A binder for this site on the DUF2969 domain-containing protein from Enterococcaceae had to satisfy several kinds of chemistry at once. A helix presented nonpolar side chains among charged ones, and beside it an extended, partly acidic segment offered backbone groups for hydrogen bonding. Covering the nonpolar surface meant displacing water from polar neighbours, a cost that new interactions had to repay. All structures and binding effects described here were computed predictions, and none was measured experimentally.

The target sequence was: MKKNKDIEVRIEETKKTISGSTYDVTELYIGKKKIGEVLAYGPKEFQSFMDNEELGASKSLDLAIESIIRQWNLHE

The starting binder, a nanobody, was: EVQLVESGGGLVQPGRSLTLSCAASGFTVRNGYMGWYRQAPGKQRELVAAIGLVMPEYADSVKGRFTISRDNAKNSIYLQMNSLRPEDTALYYCAAFVFGKMRFYWGQGTQVTVSS

Here is the predicted structure of the unmutated complex.
């Protein structure tokens, strides 16, 4: 029987330069494993990635994070 | 302090309905990705239904019979379970991912038993 426990998702904020433009990146981790990241293209334009593949665009950081959490939760 | 408190479980006959409730405190349910999970004896825990900032999601085995909903005024989520079957017998857990805390939280569970 699996124990139910609280699981922390840790974030790391960094930057990426793509074709001369620098974007804010929010990386998501559980322990040492990176489970996804979000690139901020604008104040209402966020792109989620998991395993270096696009999951979709969102109008807020919380929506972008949810898309990664939803995908991770479905495949764990 | 985040807390999730389930209620509404019980013993019911096949074909009947139950509504499970999960009262949240320490965060606003509008700001969480929440769901119901269940675990039957001898089986792995499974997602039953989830609700967040997008459309609700359901396990195939409950589609058309169960409905998840959120009441922001009562800071609660619900699981309406219709046409209950013996295989729905399980301990049902409420769980939440709380964005402001970046952490999953779990309730203690409520037992649902479907039997003649």
């Amino acid at each position: 029987m699996k124990k139910n426990k609280d699981i922390e998702v840790r974030i790391e904020e960094t930057k990426k330069t793509i074709s001369g433009s620098t974007y804010d990146v929010t990386e998501l981790y559980i322990g040492k494993k990176k489970i996804g990241e979000v690139l901020a293209y604008g104040p209402k334009e966020f792109q989620s990635f998991m395993d270096n593949e696009e999951l979709g665009a969102s109008k807020s950081l919380d929506l972008a994070i949810e898309s990664i959490i939803r995908q991770w939760n479905l495949h764990e | 302090e985040v807390q999730l408190v389930e209620s509404g479980g019980g013993l019911v006959q096949p074909g009947r309905s139950l509504t499970l409730s999960c009262a949240a405190s320490g965060f606003t349910v509008r700001n969480g990705y929440m769901g119901w999970y269940r675990q039957a004896p001898g089986k792995q825990r499974e997602l039953v239904a989830a609700i967040g900032l997008v459309m609700p999601e359901y396990a195939d085995s409950v589609k058309g019979r169960f409905t998840i909903s959120r009441d922001n005024a009562k800071n609660s989520i619900y699981l309406q379970m219709n046409s209950l079957r013996p295989e729905d017998t399980a301990l049902y857990y409420c769980a939440a991912f709380v964005f402001g805390k970046m952490r999953f939280y779990w309730g203690q569970g409520t037992q649902v038993t479907v039997s003649s």

Residues were numbered sequentially along each chain, without an antibody numbering scheme. In the starting model, the binder's Tyr33 in CDR1 and Leu53 and Glu57 in CDR2 lay along the target helix. In CDR3, Phe97 and Phe99 also met the helix, while Met102 and Phe104 paired their backbones with target Val9 and Ile7. Each design was made from the best sequence so far, called the parent sequence.

The first design was p.Tyr33Trp + p.Glu57His + p.Arg103Tyr. Binder Tyr33 had rested on target Glu66, Ile69 and Arg70, while Glu57 and Arg103 had formed salt bridges with target Arg70 and Glu8, respectively. This design was expected to be a weaker binder and was set aside. It could not be placed reliably on the target. The larger ring or the loss of the charge pairs might have been responsible, but their effects could not be separated.

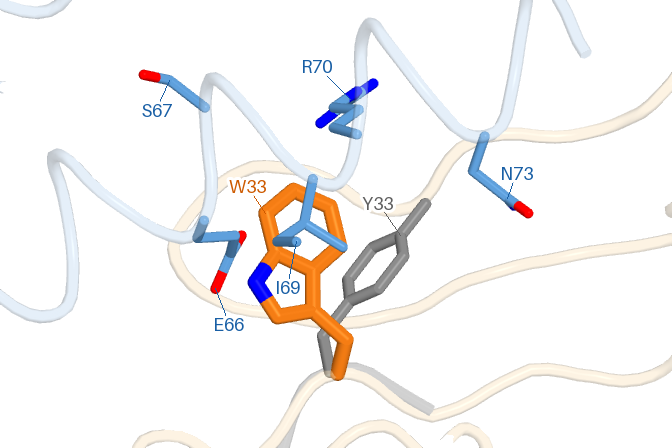
Binder p.Tyr33Trp is laid onto the parent pose near target Glu66, Ile69 and Arg70, with the old side chain gray, the new one orange and target residues blue. Throughout, dashed lines are the polar contacts of just the one model drawn; the discussion ignores those that don't recur across predictions.

In p.Val54Glu + p.Arg103Thr, the binder gave up a valine that had only grazed target Leu63, Glu66 and Arg70, and the arginine that had touched target Asp6 and paired with Glu8. The result was expected to be a stronger binder and became the parent sequence. Glu54 settled against target Leu63, and Thr103 retained contact with target Asp6 and Glu8 without a salt bridge. Glutamate's longer reach or threonine's preference for an extended backbone could have helped.

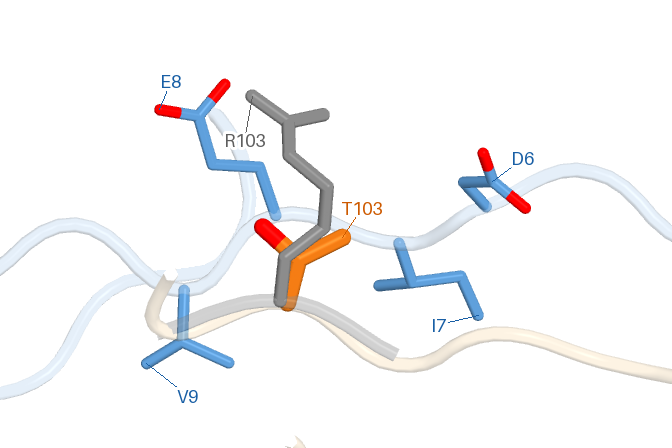
Binder p.Arg103Thr is shown beside target Asp6, Ile7, Glu8 and Val9.

The mutation p.Thr103Val exchanged a hydroxyl for a methyl group beside target Asp6 and Glu8. Binding was expected to be about the same, so threonine stayed. Val103 touched only Glu8 of that pair, and binder Leu47 lost its contact with target Leu74. The hydroxyl apparently mattered little when the branched shape was preserved.

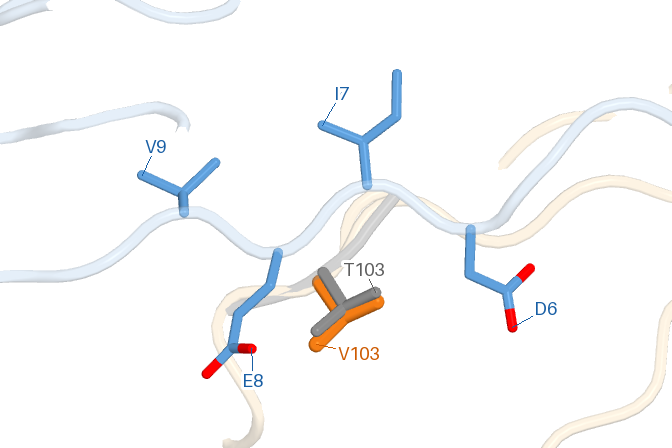
Binder p.Thr103Val is shown along target residues Asp6 to Val9.

Next came p.Met55Gly + p.Pro56Lys + p.Phe104Gln. Neither CDR2 residue had made lasting contact with the target, whereas Phe104 had leaned on target Ile69, Trp72 and Asn73 and hydrogen-bonded to the Ile7 backbone. A stronger binder was expected, and all three mutations were carried forward. Gln104 kept the backbone bond but lost the ring's packing, binder Phe97 gained contact with target Ile65, and Gly55 and Lys56 remained off the interface. The gain might have come from altered CDR2 geometry or a better seating of CDR3.

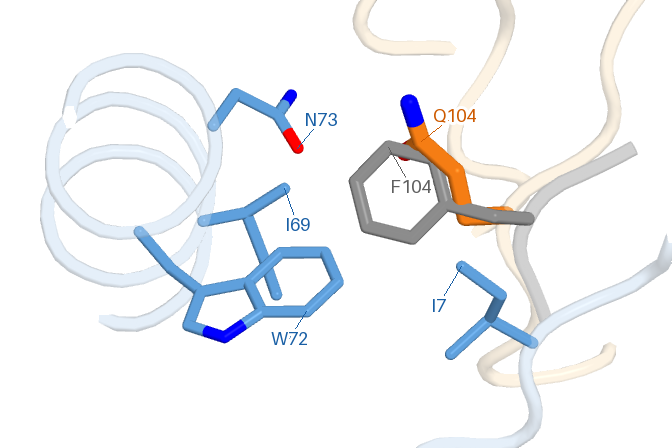
Binder p.Phe104Gln is shown among target Ile7, Ile69, Trp72 and Asn73.

The design p.Gly52Tyr + p.Gln104Glu altered a glycine that had scarcely reached target Glu66 and the glutamine bonded through its backbone to target Ile7. It was expected to be a far weaker binder and was discarded. No dependable binding arrangement emerged. Tyrosine might have been too large for the space at position 52, although the new negative charge at 104 could also have contributed.

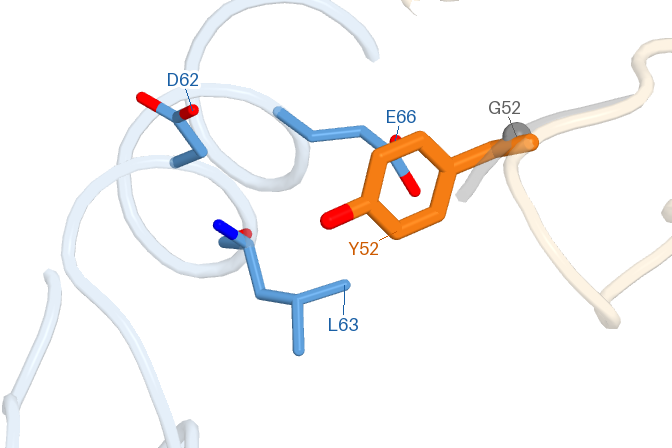
Binder p.Gly52Tyr is superimposed on the parent pose near target Asp62, Leu63 and Glu66.

With p.Gly100Ser, a small polar side chain was added at a CDR3 position that had no steady partner on the target. The design was expected to be a comparable binder, and the parent sequence was retained. Serine likewise found no partner, which suggested that the loop had room for it but gained little.

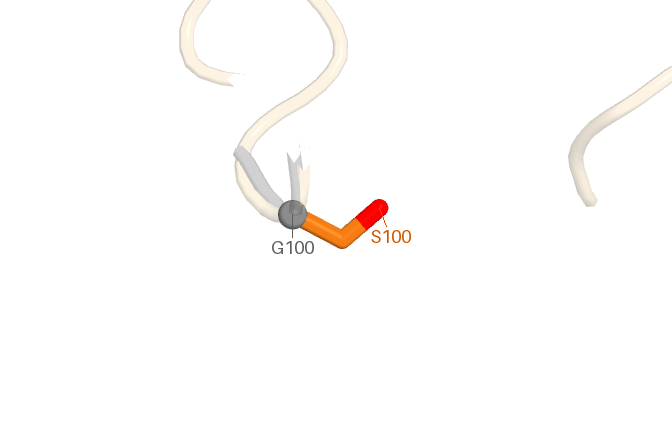
Binder p.Gly100Ser is shown with no target residue close enough to draw.

The single mutation p.Gly52Arg returned to the glycine at the edge of target Glu66. A far weaker binder was expected, and glycine was kept. The complex could not be modelled with confidence, even though arginine could in principle pair with that glutamate. Together with the tyrosine design, this suggested that position 52 lacked room for a large side chain or depended on glycine's backbone freedom.

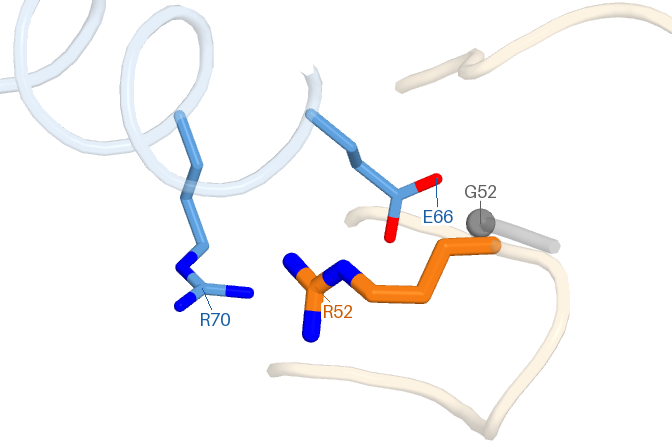
Binder p.Gly52Arg is laid onto the parent pose beside target Glu66 and Arg70.

Two nonpolar binder residues changed in p.Leu53Tyr + p.Met102Glu. Leu53 had touched target Asp62 and Leu63 and made a backbone hydrogen bond to Glu66; Met102 had covered target Val9 and Ile65 while pairing with the Val9 backbone. This design was expected to be a much weaker binder and was dropped. Its position on the target was uncertain. Burying a carboxylate against valine and isoleucine would plausibly have been costly, but the bulkier residue at 53 could not be excluded as a cause.

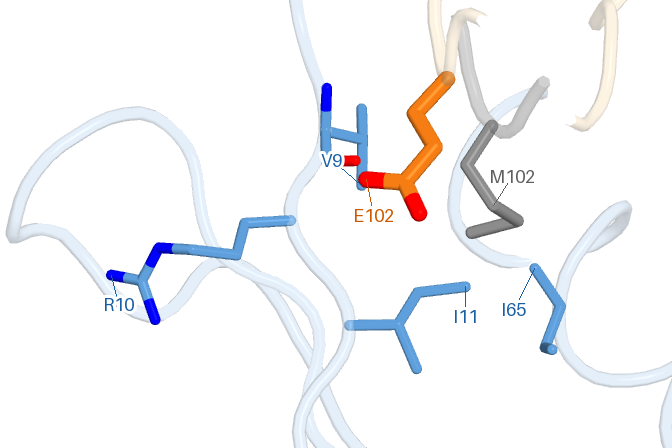
Binder p.Met102Glu is shown with target Val9, Arg10, Ile11 and Ile65.

In p.Gln104His, an imidazole ring replaced the amide of the residue whose backbone held target Ile7. The expectation was a weaker binder, so glutamine remained. His104 preserved the backbone bond, pressed against target Trp72 and Asn73, and hydrogen-bonded to Asn73. These added contacts did not explain the decline; perhaps a rigid ring fitted here less easily than a flexible amide.

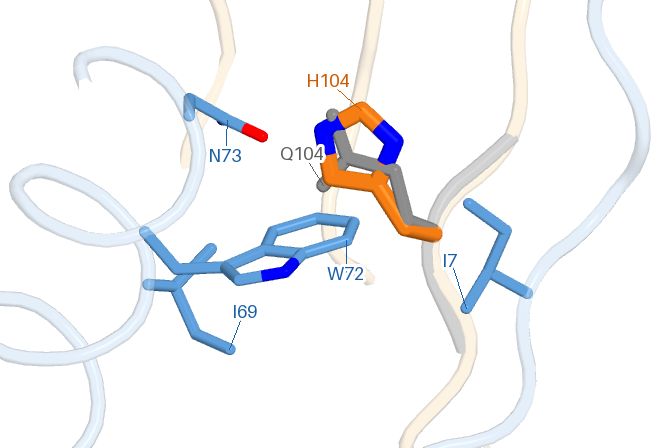
Binder p.Gln104His is shown near target Ile7, Ile69, Trp72 and Asn73.

The design p.Phe99His + p.Thr103Trp changed the ring that had lain across target Asp62, Ile65 and Glu66 and the threonine next to target Glu8. It was expected to be a far weaker binder than the parent sequence, which stood. No trustworthy pose was found. The smaller, more polar histidine might have covered target Ile65 poorly, or tryptophan might have disturbed the neighbouring backbone pairing.

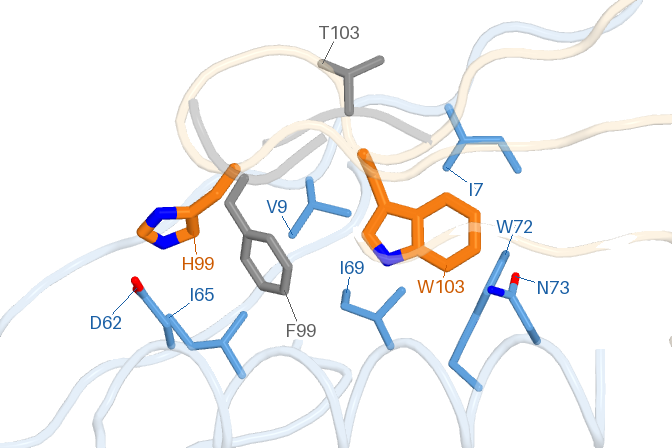
Binder p.Phe99His + p.Thr103Trp is shown with target residues including Ile7, Val9, Asp62 and Ile65.

The mutation p.Lys56Pro restored the starting residue at a position where lysine had made no persistent target contact. This reversion was expected to give a weaker binder and was not adopted. Proline also stayed clear of the target, and binder Leu53 gained packing against target Glu66, so contacts offered no explanation. The comparison did isolate an advantage for lysine over proline, possibly through a less constrained backbone or a more favorable overall charge.

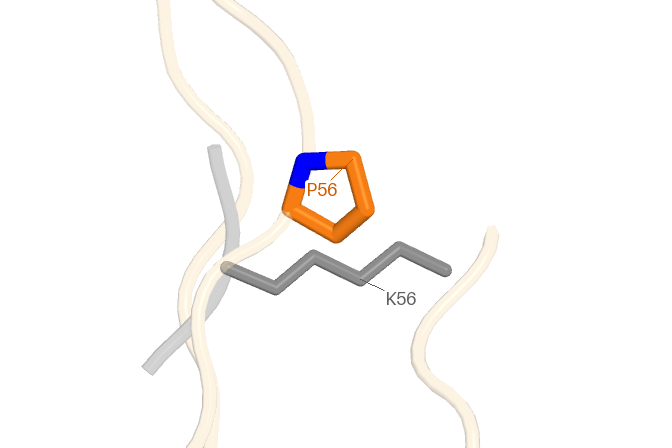
Binder p.Lys56Pro is shown with no target residue within drawing range.

Three CDR3 residues changed in p.Phe97Trp + p.Phe99His + p.Gln104Leu. Phe97 had sat against target Val9, Ile65 and Ile69, Phe99 against target Asp62, Ile65 and Glu66, and Gln104 had bonded to the target's Ile7 backbone. The combination was expected to be a much weaker binder and went no further. Its binding mode was unresolved. Reshaping both phenyl rings probably disrupted the nonpolar centre of the interface, although no single mutation could be blamed.

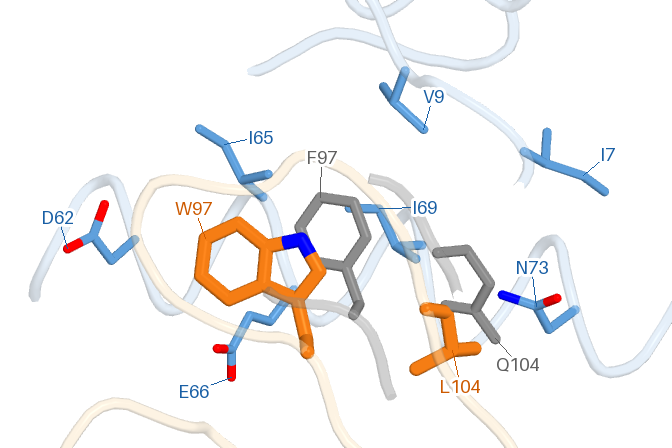
Binder p.Phe97Trp + p.Gln104Leu is shown with target residues including Ile7, Val9, Ile65 and Ile69.

The design p.Glu54Gln + p.Glu57Leu + p.Thr103Gln removed two negative charges. In the parent sequence, Glu54 had touched target Leu63 and by now formed a salt bridge with Lys59, Glu57 had paired with target Arg70, and Thr103 had touched target Glu8. A far weaker binder was expected, and none of the mutations was kept. The model gave no reliable placement. Losing both salt bridges was one possible cause, and losing the branched residue at 103 was another.

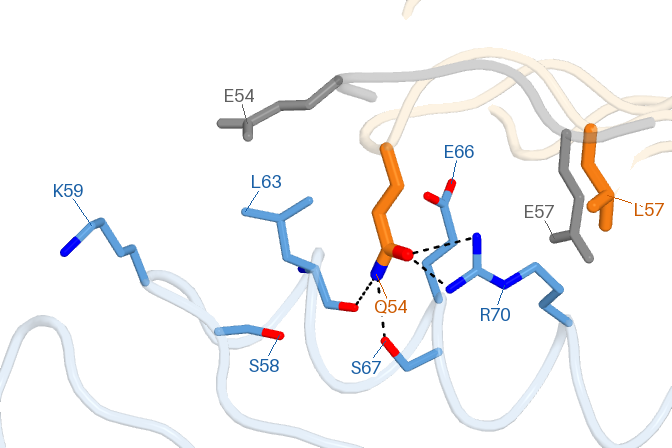
Binder p.Glu54Gln + p.Glu57Leu is shown near target Lys59, Leu63, Glu66 and Arg70.

On its own, p.Glu57Thr shortened and neutralized the side chain that had lain against target Arg70 in a salt bridge. This design was expected to be a stronger binder and became the parent sequence. Thr57 only brushed the arginine, so direct contact did not account for the gain. The charge pair may have returned less than it cost to strip of water and immobilize, or threonine may have suited the local backbone better.

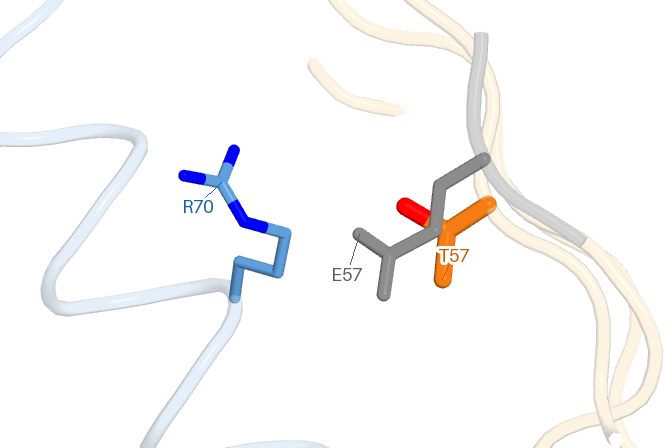
Binder p.Glu57Thr is shown beside target Arg70.

In p.Tyr33Ile, a branched aliphatic residue replaced the ring that had spanned target Glu66, Ile69 and Arg70. The result was expected to be a far weaker binder, and tyrosine stayed. No convincing complex was obtained. Isoleucine probably lacked the reach and broad, flat face with which tyrosine covered this partly charged stretch of helix.

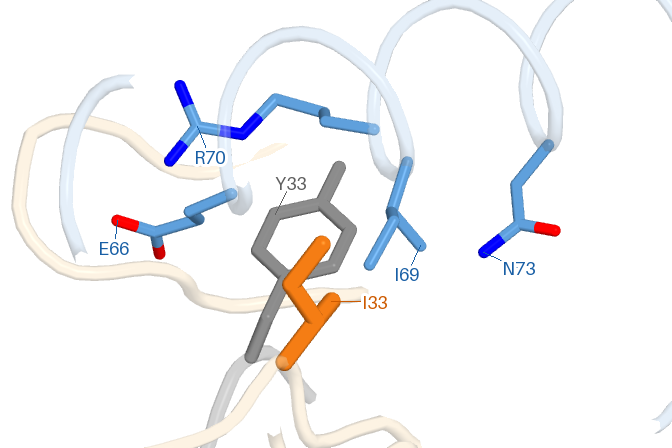
Binder p.Tyr33Ile is shown with target Glu66, Ile69, Arg70 and Asn73.

The design p.Thr57Asp + p.Gln104Phe changed the threonine at the fringe of target Arg70 and the glutamine that now hydrogen-bonded to target Asn73 as well as the Ile7 backbone. It was expected to be a weaker binder and was rejected. Asp57 restored a salt bridge to target Arg70, while Phe104 kept the backbone bond and contacted target Ile7, Ile69 and Trp72. Binder Tyr33 gained contact with target Asn73, and binder Leu47 lost target Leu74. The result fitted the earlier hints that an acid at 57 and a ring at 104 carried hidden costs, without separating the two.

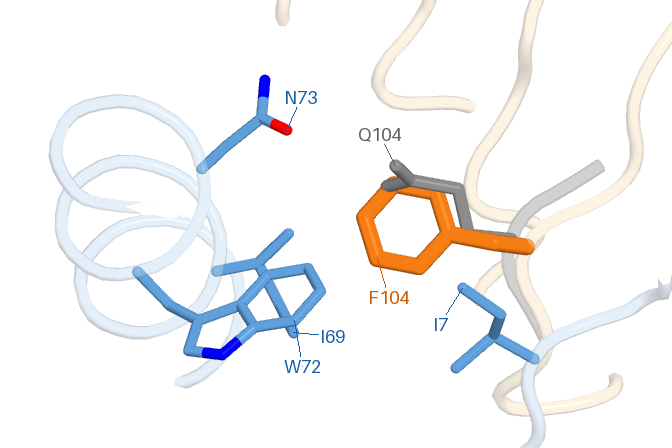
Binder p.Gln104Phe is shown among target Ile7, Ile69, Trp72 and Asn73.

The combination p.Asn31Thr + p.Gly32Ala + p.Gly100Ser altered three loop residues, none of which had steadily touched the target. A stronger binder was expected, and the mutations were retained. The new residues made no lasting target contacts either. Replacing glycines might have restricted the loops toward their bound shapes. Because p.Gly100Ser alone had been neutral in an earlier parent sequence, the gain probably involved the CDR1 mutations or the combination.

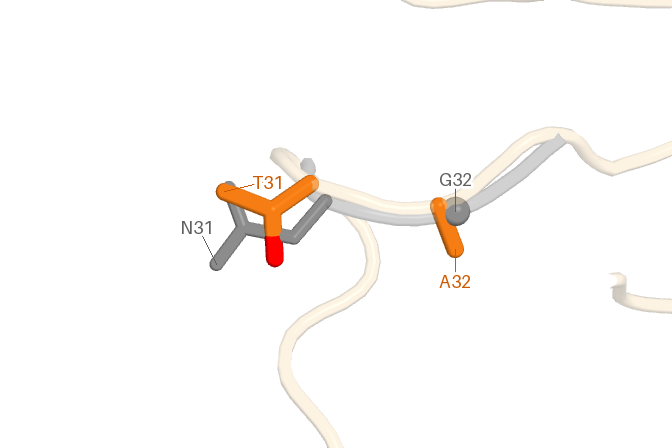
Binder p.Asn31Thr + p.Gly32Ala is shown with no target residue near enough to appear.

That design was the best overall, with a confidently modelled interface, and was expected to be a far stronger binder than the starting nanobody. It carried p.Asn31Thr + p.Gly32Ala + p.Val54Glu + p.Met55Gly + p.Pro56Lys + p.Glu57Thr + p.Gly100Ser + p.Arg103Thr + p.Phe104Gln.

Its sequence was: EVQLVESGGGLVQPGRSLTLSCAASGFTVRTAYMGWYRQAPGKQRELVAAIGLEGKTYADSVKGRFTISRDNAKNSIYLQMNSLRPEDTALYYCAAFVFSKMTQYWGQGTQVTVSS

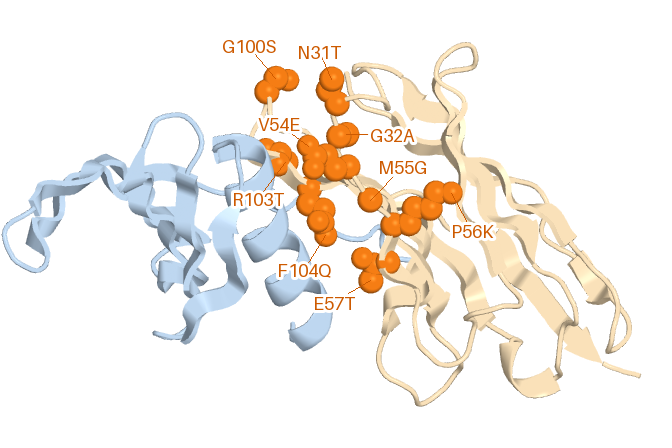
The final complex is shown with the target pale blue, the binder pale orange and the side chains that differ from the start as orange spheres.

The predictions favored a binder with a nonpolar centre, in which Phe97, Phe99 and Met102 together covered target Val9, Ile65 and Ile69, flanked along the helix by binder Tyr33 and Leu53. Every design that altered these residues was expected to bind more weakly, although only Tyr33 was changed alone. The backbones of binder residues 102 and 104 held target Val9 and Ile7, with a compact branched residue, threonine or valine, between them at 103. At the rim, the favored binder had Glu54 facing target Lys59, a flexible Gln104 beside target Asn73, a neutral Thr57 and glycine at 52.

The predictions argued against bulk at binder position 52, isoleucine at 33, proline at 56 and histidine at 104, and less directly against a charge at 102. They also gave little reason to pursue contacts for their own sake: the salt bridge to target Arg70 was dispensable, while loop residues with no steady hold on the target still changed the expected strength of binding.